Nanobody design against a bacterial 8-oxo-dGTP diphosphatase

Target, 8-oxo-dGTP diphosphatase: MDHHHVAIALISRHGRWLVQQRRAGVPLAGSWEFPGGKVEAGESGATALLREVMEEVGMAVTIDRALPPLTHDYADRRVTLHPFVCTATDAPVACEGQLLRWVTAEELANLEIPAANRALLSHLQAGEGAR

Starting nanobody, numbered sequentially along the chain: QVQLQESGGGLVQAGGSLRLSCAASGSISGALYPGWYRQAPGKEREFVAAIFSSGRTLYADSVKGRFTISRDNAKNTVYLQMNSLKPEDTAVYYCAVVLTPPPPAVYWGQGTQVTVSS

The two are predicted to dock like this:
């Protein structure tokens, strides 16, 4: 059984959260997600977060706090999300050709997002990390 | 505490080249990534390039194919080779280093002016 650990960044500005949509021609094209990615062997979740955010959106974020991990079982794998509330002052850049949006929690709830990520909506709706 | 100093900026005609250097006062061999950012008047600071400890490089779309980032860990120095410069590249260029372990500290240099004349 494969078990993946995924770090994700909850980056907010003005009551909106940064999300990205994968471009055509890559796996999971069309899904919306928070910036982030797999934690590699020998890497902490926080280190993976900083690396993946830079790679995907070019931001040098500060981690404000970690939220509790969330585990979701898909048919073929287990995914544990490691959410981090982050701040940054630099503008995001679509470093991988993806679409970027700043969305409210309500807008995000209406987007196609992975099942594992839906548990995070309650944190966003409660104002967690809004700045 | 790491201190960063950029050099190599200046005035250059469009189509020209410059090589920026960022010298660090302390070791950056353990940094998560050093990188280059730039800020034009009236705009937010934007990402230009980064080089990770693995050797992987990342570039903003606006500079791909024209700019090359490299690092020399023995000299604690990061370089940005800028070719085929355009007036749109005019900005103050900043070196940044993100140090680990978390929580990370971002260290910024003072910046070096690059001006590309038409």
């Amino acid at each position: 059984m494969d078990h993946h650990h995924v770090a994700i960044a909850l980056i907010s500005r003005h009551g909106r959260w940064l999300v990205q949509q994968r471009r055509a021609g890559v796996p999971l094209a069309g899904s919306w997600e928070f910036p982030g990615g797999k934690v590699e062997a020998g890497e902490s979740g926080a280190t993976a977060l900083l690396r993946e955010v830079m790679e995907e959106v070019g931001m040098a974020v500060t981690i404000d706090r970690a939220l509790p991990p969330l585990t979701h079982d898909y048919a073929d794998r287990r995914v544990t999300l490691h959410p981090f509330v982050c701040t940054a002052t630099d503008a995001p850049v679509a470093c991988e050709g993806q679409l970027l949006r700043w969305v409210t929690a309500e807008e995000l709830a209406n987007l196609e997002i992975p099942a594992a990520n839906r548990a995070l909506l309650s944190h966003l709706q409660a104002g967690e990390g809004a700045r | 505490q790491v201190q960063l100093q950029e050099s190599g900026g200046g005035l250059v005609q469009a189509g020209g080249s410059l090589r920026l250097s960022c010298a660090a006062s302390g070791s950056i061999s353990g940094a998560l990534y050093p990188g280059w950012y730039r800020q034009a008047p009236g705009k937010e600071r934007e990402f230009v390039a980064a080089i990770f400890s693995s050797g992987r490089t990342l570039y903003a779309d606006s500079v791909k194919g024209r700019f090359t980032i490299s690092r020399d860990n023995a000299k604690n120095t990061v370089y940005l080779q800028m070719n085929s410069l355009k007036p749109e590249d005019t900005a103050v260029y900043y070196c940044a280093v993100v140090l680990t372990p978390p929580p990370p500290a971002v260290y910024w240099g003072q910046g070096t002016q690059v001006t590309v004349s038409s």

All structures and outcomes here were computed, and none came from an experiment.

In the first round, with tyrosine in place of the binder's Phe52 and phenylalanine in place of Pro102, predicted affinity fell sharply against the parent, the best design so far. Phe52, in CDR2, had rested on the target's helical Arg51, Met54 and Glu55, while Pro102, in CDR3, had grazed target Ser44. The variant could not be placed reliably, so any new contacts were unknown.

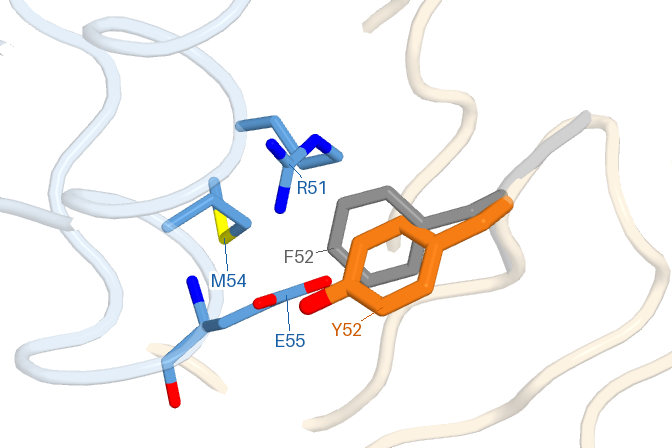
Tyrosine in place of Phe52, overlaid on the parent's pose near target Arg51, Met54 and Glu55, with the old side chain gray, the new one orange and target residues blue. Throughout, dashed lines are the polar contacts of just the one model drawn; the description keeps to bonds found in a majority of the models.

Taken together, arginine in place of Tyr33 and serine in place of Thr100 appeared to disfavor binding strongly in the model. Tyr33, in CDR1, had lain against target Met54, and Thr100, in CDR3, had brushed target Thr47. No dependable pose emerged. A charge beside the nonpolar methionine may have been costly.

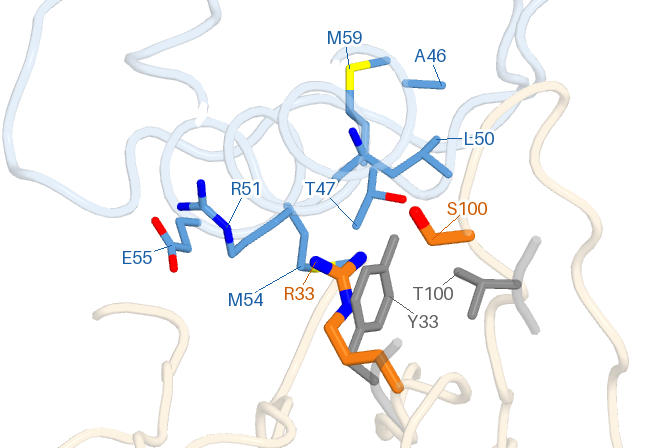
Arginine in place of Tyr33 and serine in place of Thr100, overlaid on the parent's pose near target Thr47 and Met54.

Modelling methionine in place of Val98 and leucine in place of Pro102 suggested much poorer binding. These CDR3 residues had only skimmed target Leu50 and Ser44, respectively, which did little to explain why the pose became uncertain. Removing the proline may have loosened the loop.

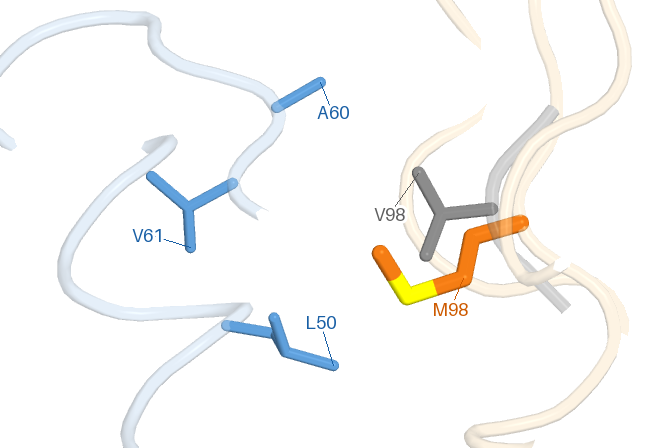
Methionine in place of Val98, overlaid on the parent's pose near target Leu50, Ala60 and Val61.

With lysine in place of Leu58 and threonine in place of Ala105, predicted affinity dropped steeply. Leu58, in CDR2, had covered target Met54, Glu55 and Cys95, whereas Ala105, in CDR3, had no lasting contact. The variant found no convincing pose. Despite the nearby glutamate, lysine may have been a poor substitute for a branched nonpolar group.

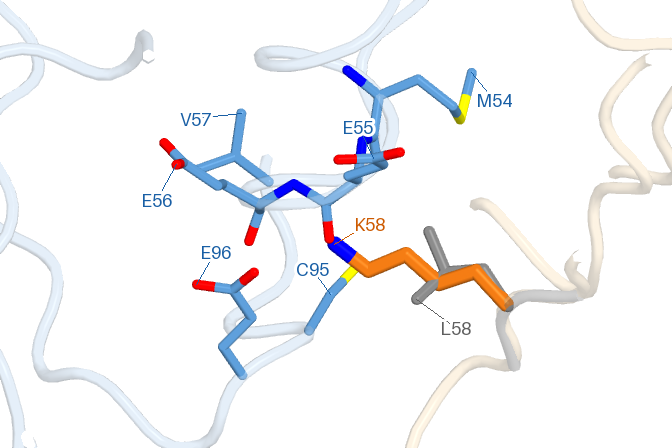
Lysine in place of Leu58, overlaid on the parent's pose near target Met54, Glu55 and Cys95.

As a pair, alanine in place of Tyr33 and alanine in place of Val98 were predicted to disfavor binding heavily. The complex could not be modelled with confidence. Shrinking both side chains at once may have left too little surface against target Met54 and Leu50.

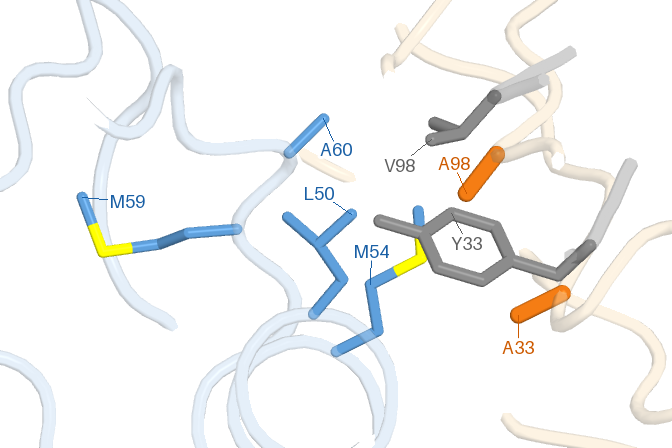
Alanine in place of both Tyr33 and Val98, with target Leu50 and Met54.

Modelling valine in place of Pro34 and isoleucine in place of Val98 suggested much better binding, and this variant became the parent. Where Val98 had just reached target Leu50, the larger Ile98 settled against target Ala60. Binder Tyr33 gained a hydrogen bond to the target backbone at Met59, and framework Tyr37 gained bonds to the backbone at Gly58 and Ala60. Position 34, in CDR1, made no steady contact before or after. The binder seemed to sit more closely on this target loop, though neither replacement could be credited alone.

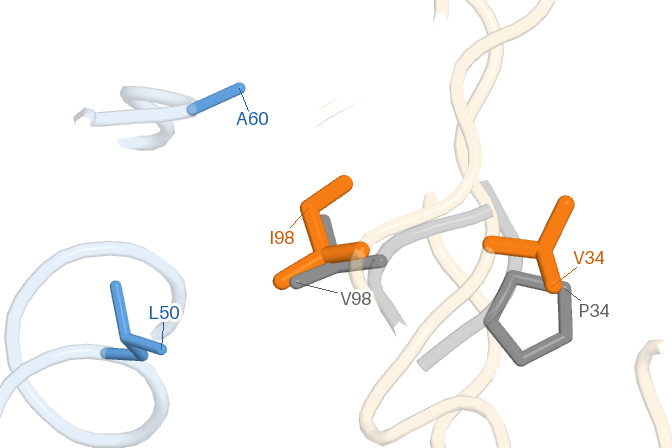
Isoleucine in place of Val98 and valine in place of Pro34, with target Leu50 and Ala60.

With tryptophan in place of Leu32 and valine in place of Tyr33, predicted affinity went far down, and no trustworthy pose remained. Leu32, in CDR1, had fitted against target Thr47, Leu50 and Arg51, where a tryptophan may have been too bulky. Valine also lacked the hydroxyl to bond with the target's Met59 backbone.

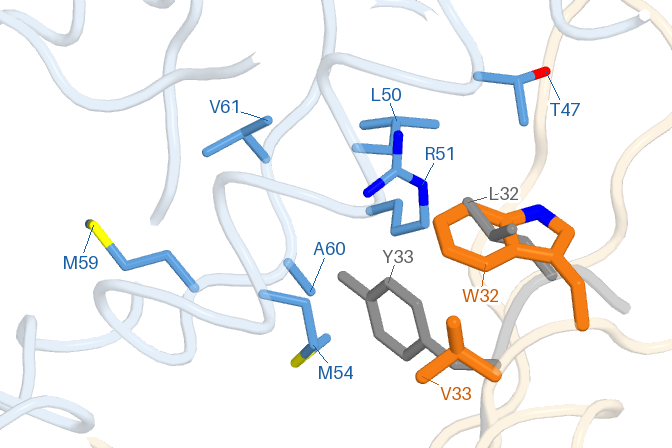
Tryptophan in place of Leu32 and valine in place of Tyr33, with target Thr47, Leu50, Arg51 and Met59.

In combination, tyrosine in place of Leu32 and leucine in place of Phe52 appeared to disfavor binding greatly, and the predicted placement was unreliable. Both original residues had touched target Arg51. A ring at 32 may have crowded the helix, while leucine at 52 offered less flat surface for target Met54 and Glu55.

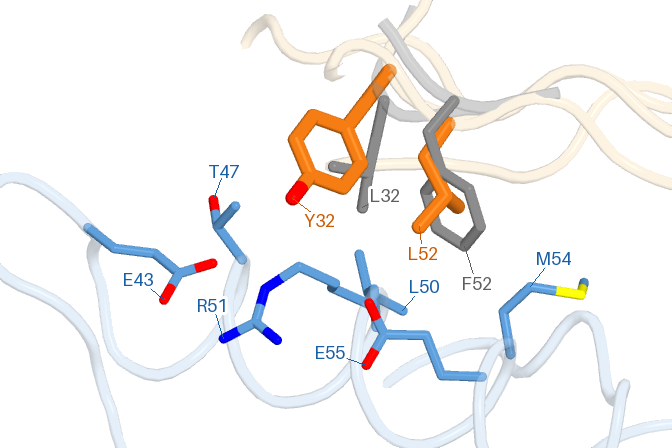
Tyrosine in place of Leu32 and leucine in place of Phe52, overlaid on the parent's pose near target Arg51, Met54 and Glu55.

Modelling phenylalanine in place of Tyr33 and tyrosine in place of Leu58 suggested far weaker binding, with no settled pose. Phenylalanine kept the bulk at 33 but could not bond to the target's Met59 backbone. Tyrosine may also have been too large where Leu58 had met target Met54 and Glu55.

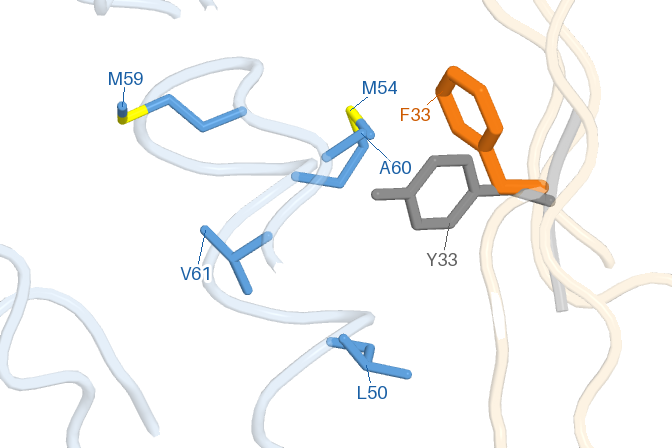
Phenylalanine in place of Tyr33, with target Met54 and Met59.

With phenylalanine in place of Tyr33 and tyrosine in place of Phe52, predicted affinity fell a long way. The pair removed a hydroxyl near target Met59 and added one near target Arg51 and Glu55, and the pose was unresolved. Each replacement had now appeared in two much poorer variants, though never alone.

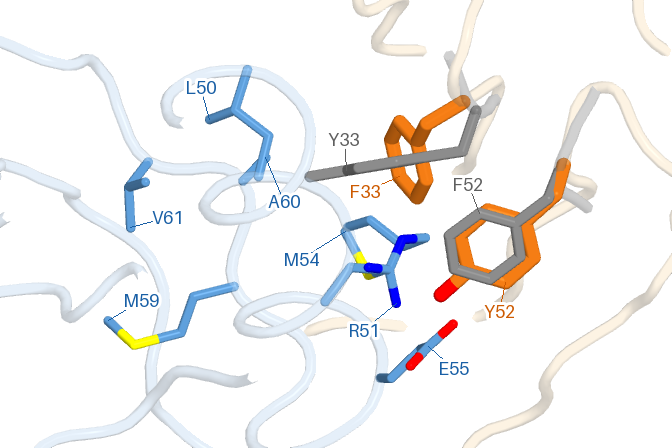
Phenylalanine in place of Tyr33 and tyrosine in place of Phe52, with target Arg51, Met54, Glu55 and Met59.

Taken together, valine in place of Leu32 and leucine in place of Pro104 appeared to disfavor binding strongly in the model. Leu32 and the CDR3 residue Pro104 had both leaned on target Leu50. Without a credible pose the cause stayed open, although losing the proline could have altered the shape of CDR3.

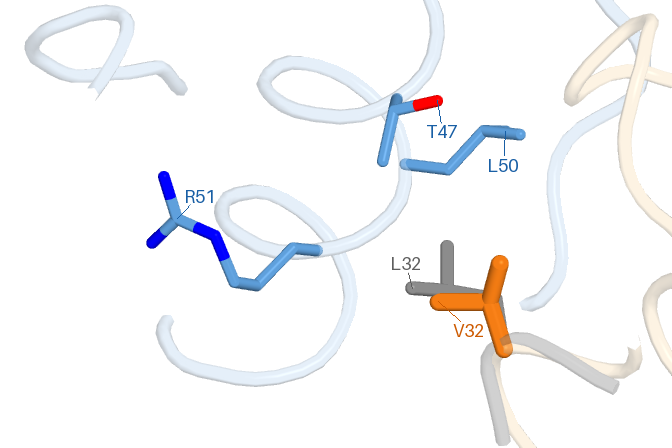
Valine in place of Leu32, overlaid on the parent's pose near target Thr47, Leu50 and Arg51.

Modelling isoleucine in place of Ala50 and phenylalanine in place of Thr100 suggested much poorer binding, again without a firm pose. Ala50, in CDR2, had already reached target Met54, and Thr100 had lightly touched target Thr47 and Leu50. Either larger side chain may have held the binder off the helix.

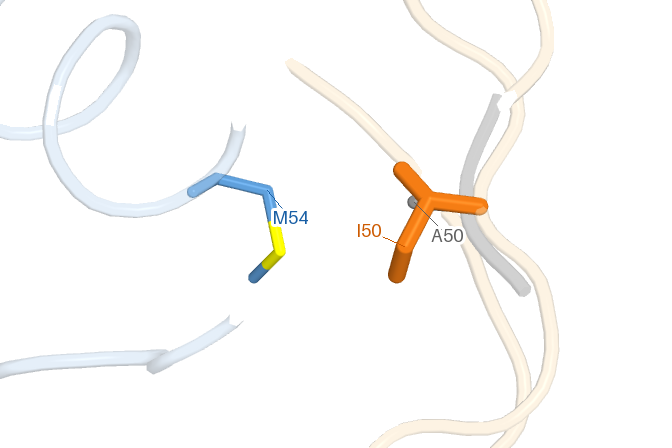
Isoleucine in place of Ala50, with target Met54.

With valine in place of Thr100 and glutamate in place of Pro101, predicted affinity went up, and both were carried into a new parent. Valine has threonine's shape with a methyl for the hydroxyl, and it turned a glancing touch into real packing on target Thr47. Position 101 stayed out of steady contact, and binder Pro104 left target Leu50. The nonpolar contact was a plausible source of the gain, but the glutamate's share was unknown.

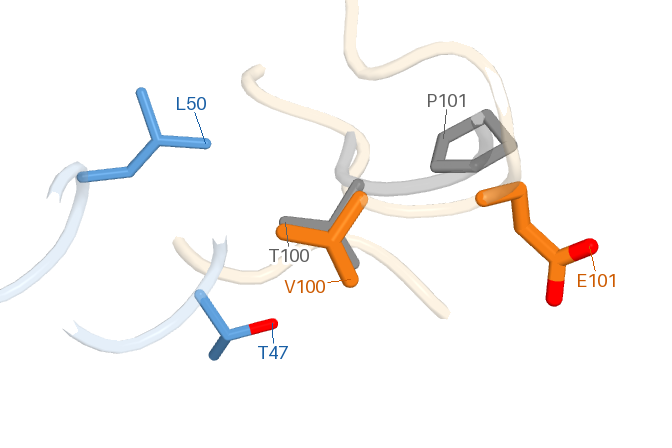
Valine in place of Thr100 and glutamate in place of Pro101, with target Thr47 and Leu50.

As a pair, methionine in place of Leu32 and valine in place of Tyr33 were predicted to disfavor binding. Met32 kept target Leu50 and Arg51 but missed Thr47, and Val33 kept target Met54 without the backbone bond to Met59. Binder Phe52, Arg56 and Leu58 lost their packing on target Arg51, Glu55 and Met54, respectively. Pro104 reached target Ala46, which apparently did not compensate.

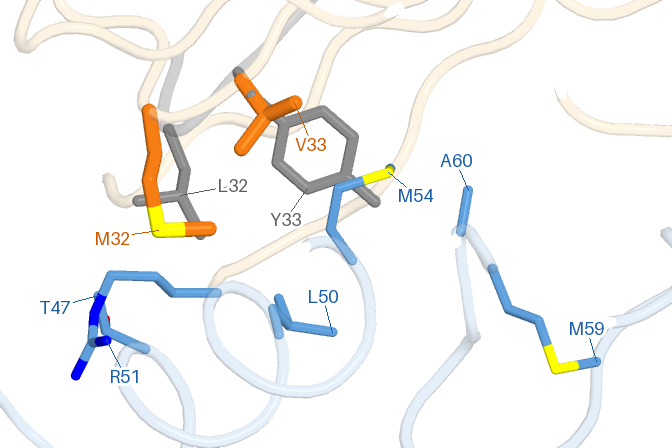
Methionine in place of Leu32 and valine in place of Tyr33, with target Thr47, Leu50, Arg51, Met54 and Met59.

Modelling tyrosine in place of Val100 and tryptophan in place of Val106 suggested far weaker binding. These CDR3 valines had sat on target Thr47 and Ala60, respectively. The variant had no reliable pose, perhaps because large rings did not fit where compact side chains already made contact.

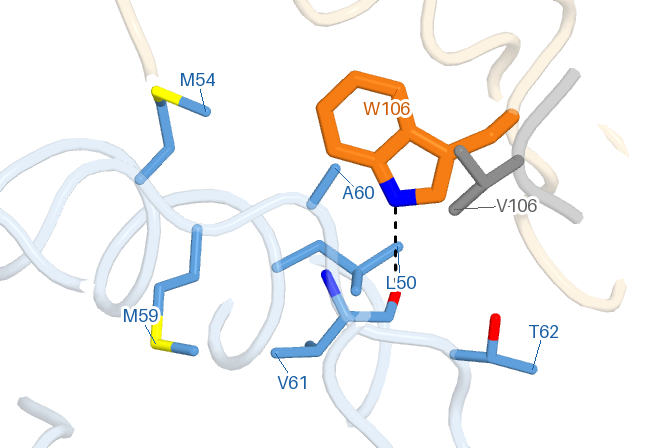
Tryptophan in place of Val106, with target Met59, Ala60 and Val61.

With valine in place of Leu32 and glycine in place of Tyr33, predicted affinity rose, making this the new parent. Val32 held target Thr47 and Arg51 but released Leu50, and Gly33 gave up the tyrosine's contacts entirely. Binder Tyr37 now lay on target Met54 and Gly58, and Leu58 regained target Cys95. Tyr37 lost its bond to target Ala60, however, while binder Phe47 and Arg56 no longer packed on target Met54 and Glu55, respectively. The smaller residues may have let the binder reseat. Tyr33 was thus dispensable in this setting, and Val32, earlier part of a much poorer variant, could be accommodated.

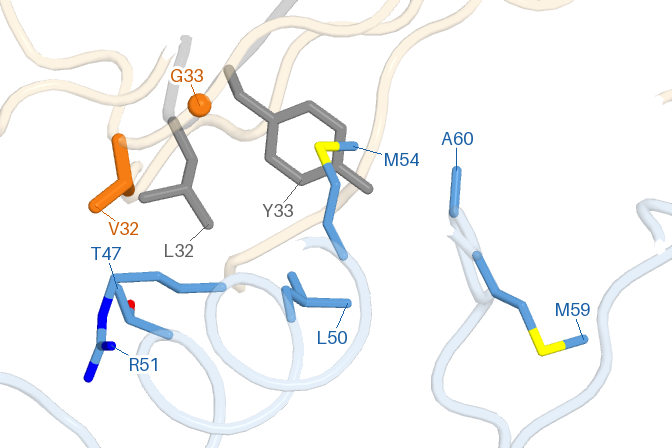
Valine in place of Leu32 and glycine in place of Tyr33, with target Thr47, Leu50, Arg51 and Met54.

Taken together, serine in place of Ala50 and phenylalanine in place of Pro104 appeared to disfavor binding strongly in the model. Ser50 still touched target Met54. Phe104 kept target Ala46 and traded Thr47 for Ile63, adding a backbone hydrogen bond there. Binder Tyr37 and Ile98 regained target Ala60, and Val106 reached target Val61. These added contacts did not explain the decline. A hydroxyl against methionine or a less constrained CDR3 might have contributed.

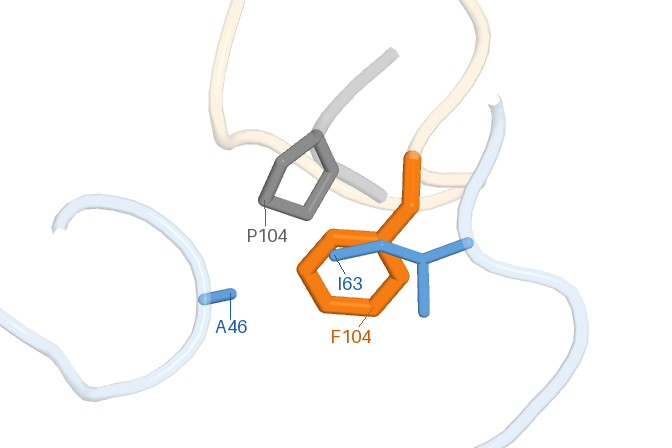
Phenylalanine in place of Pro104, with the parent overlaid on the new pose near target Ala46 and Ile63.

The best design overall came from round sixteen and carried Val32, Gly33, Val34, Ile98, Val100 and Glu101. It had a confidently modelled interface and was predicted to bind far better than the starting nanobody.

Final sequence: QVQLQESGGGLVQAGGSLRLSCAASGSISGAVGVGWYRQAPGKEREFVAAIFSSGRTLYADSVKGRFTISRDNAKNTVYLQMNSLKPEDTAVYYCAVILVEPPPAVYWGQGTQVTVSS

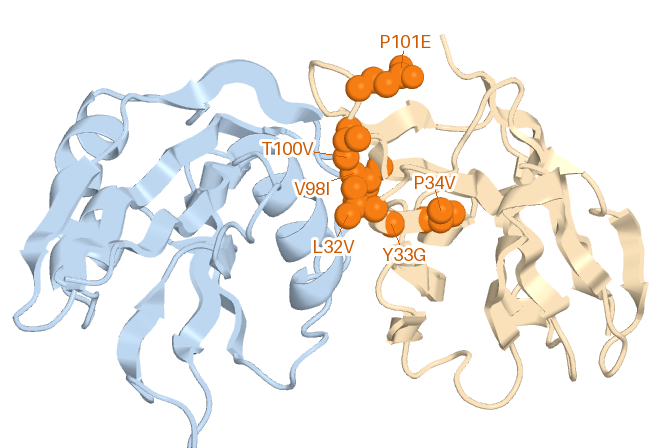
The final complex, with the target pale blue, the binder pale orange and side chains differing from the start as orange spheres.

On this target, the predictions favored compact nonpolar side chains along the helix from Ala46 to Glu55: binder Val32, Val100 and Pro104 around target Thr47, Ile98 on target Leu50 and Met54, and Ala50 on target Met54. Binder Phe52 supplied a flat ring over target Met54 and Glu55, with Leu58 bridging target Glu55 and Cys95. The loop from target Gly58 to Ala60 took nonpolar packing from binder Phe47, Val106 and Trp108, plus packing and a backbone hydrogen bond from Tyr37. At the rim, binder Glu44 and Arg56 formed salt bridges with target Arg13 and Glu96, and Arg45 bonded backbone to backbone with target Ala91. These rim residues, like the other framework contacts, were never varied.

The predictions favored glycine at binder position 33 when paired with valine at 32. They went against variants with aromatic rings at 32, 100 or 106, a positive charge at 33 or 58, or replacements of Ala50, Phe52, Pro102 or Pro104. Because every round changed two residues, these preferences remained inferences from pairs.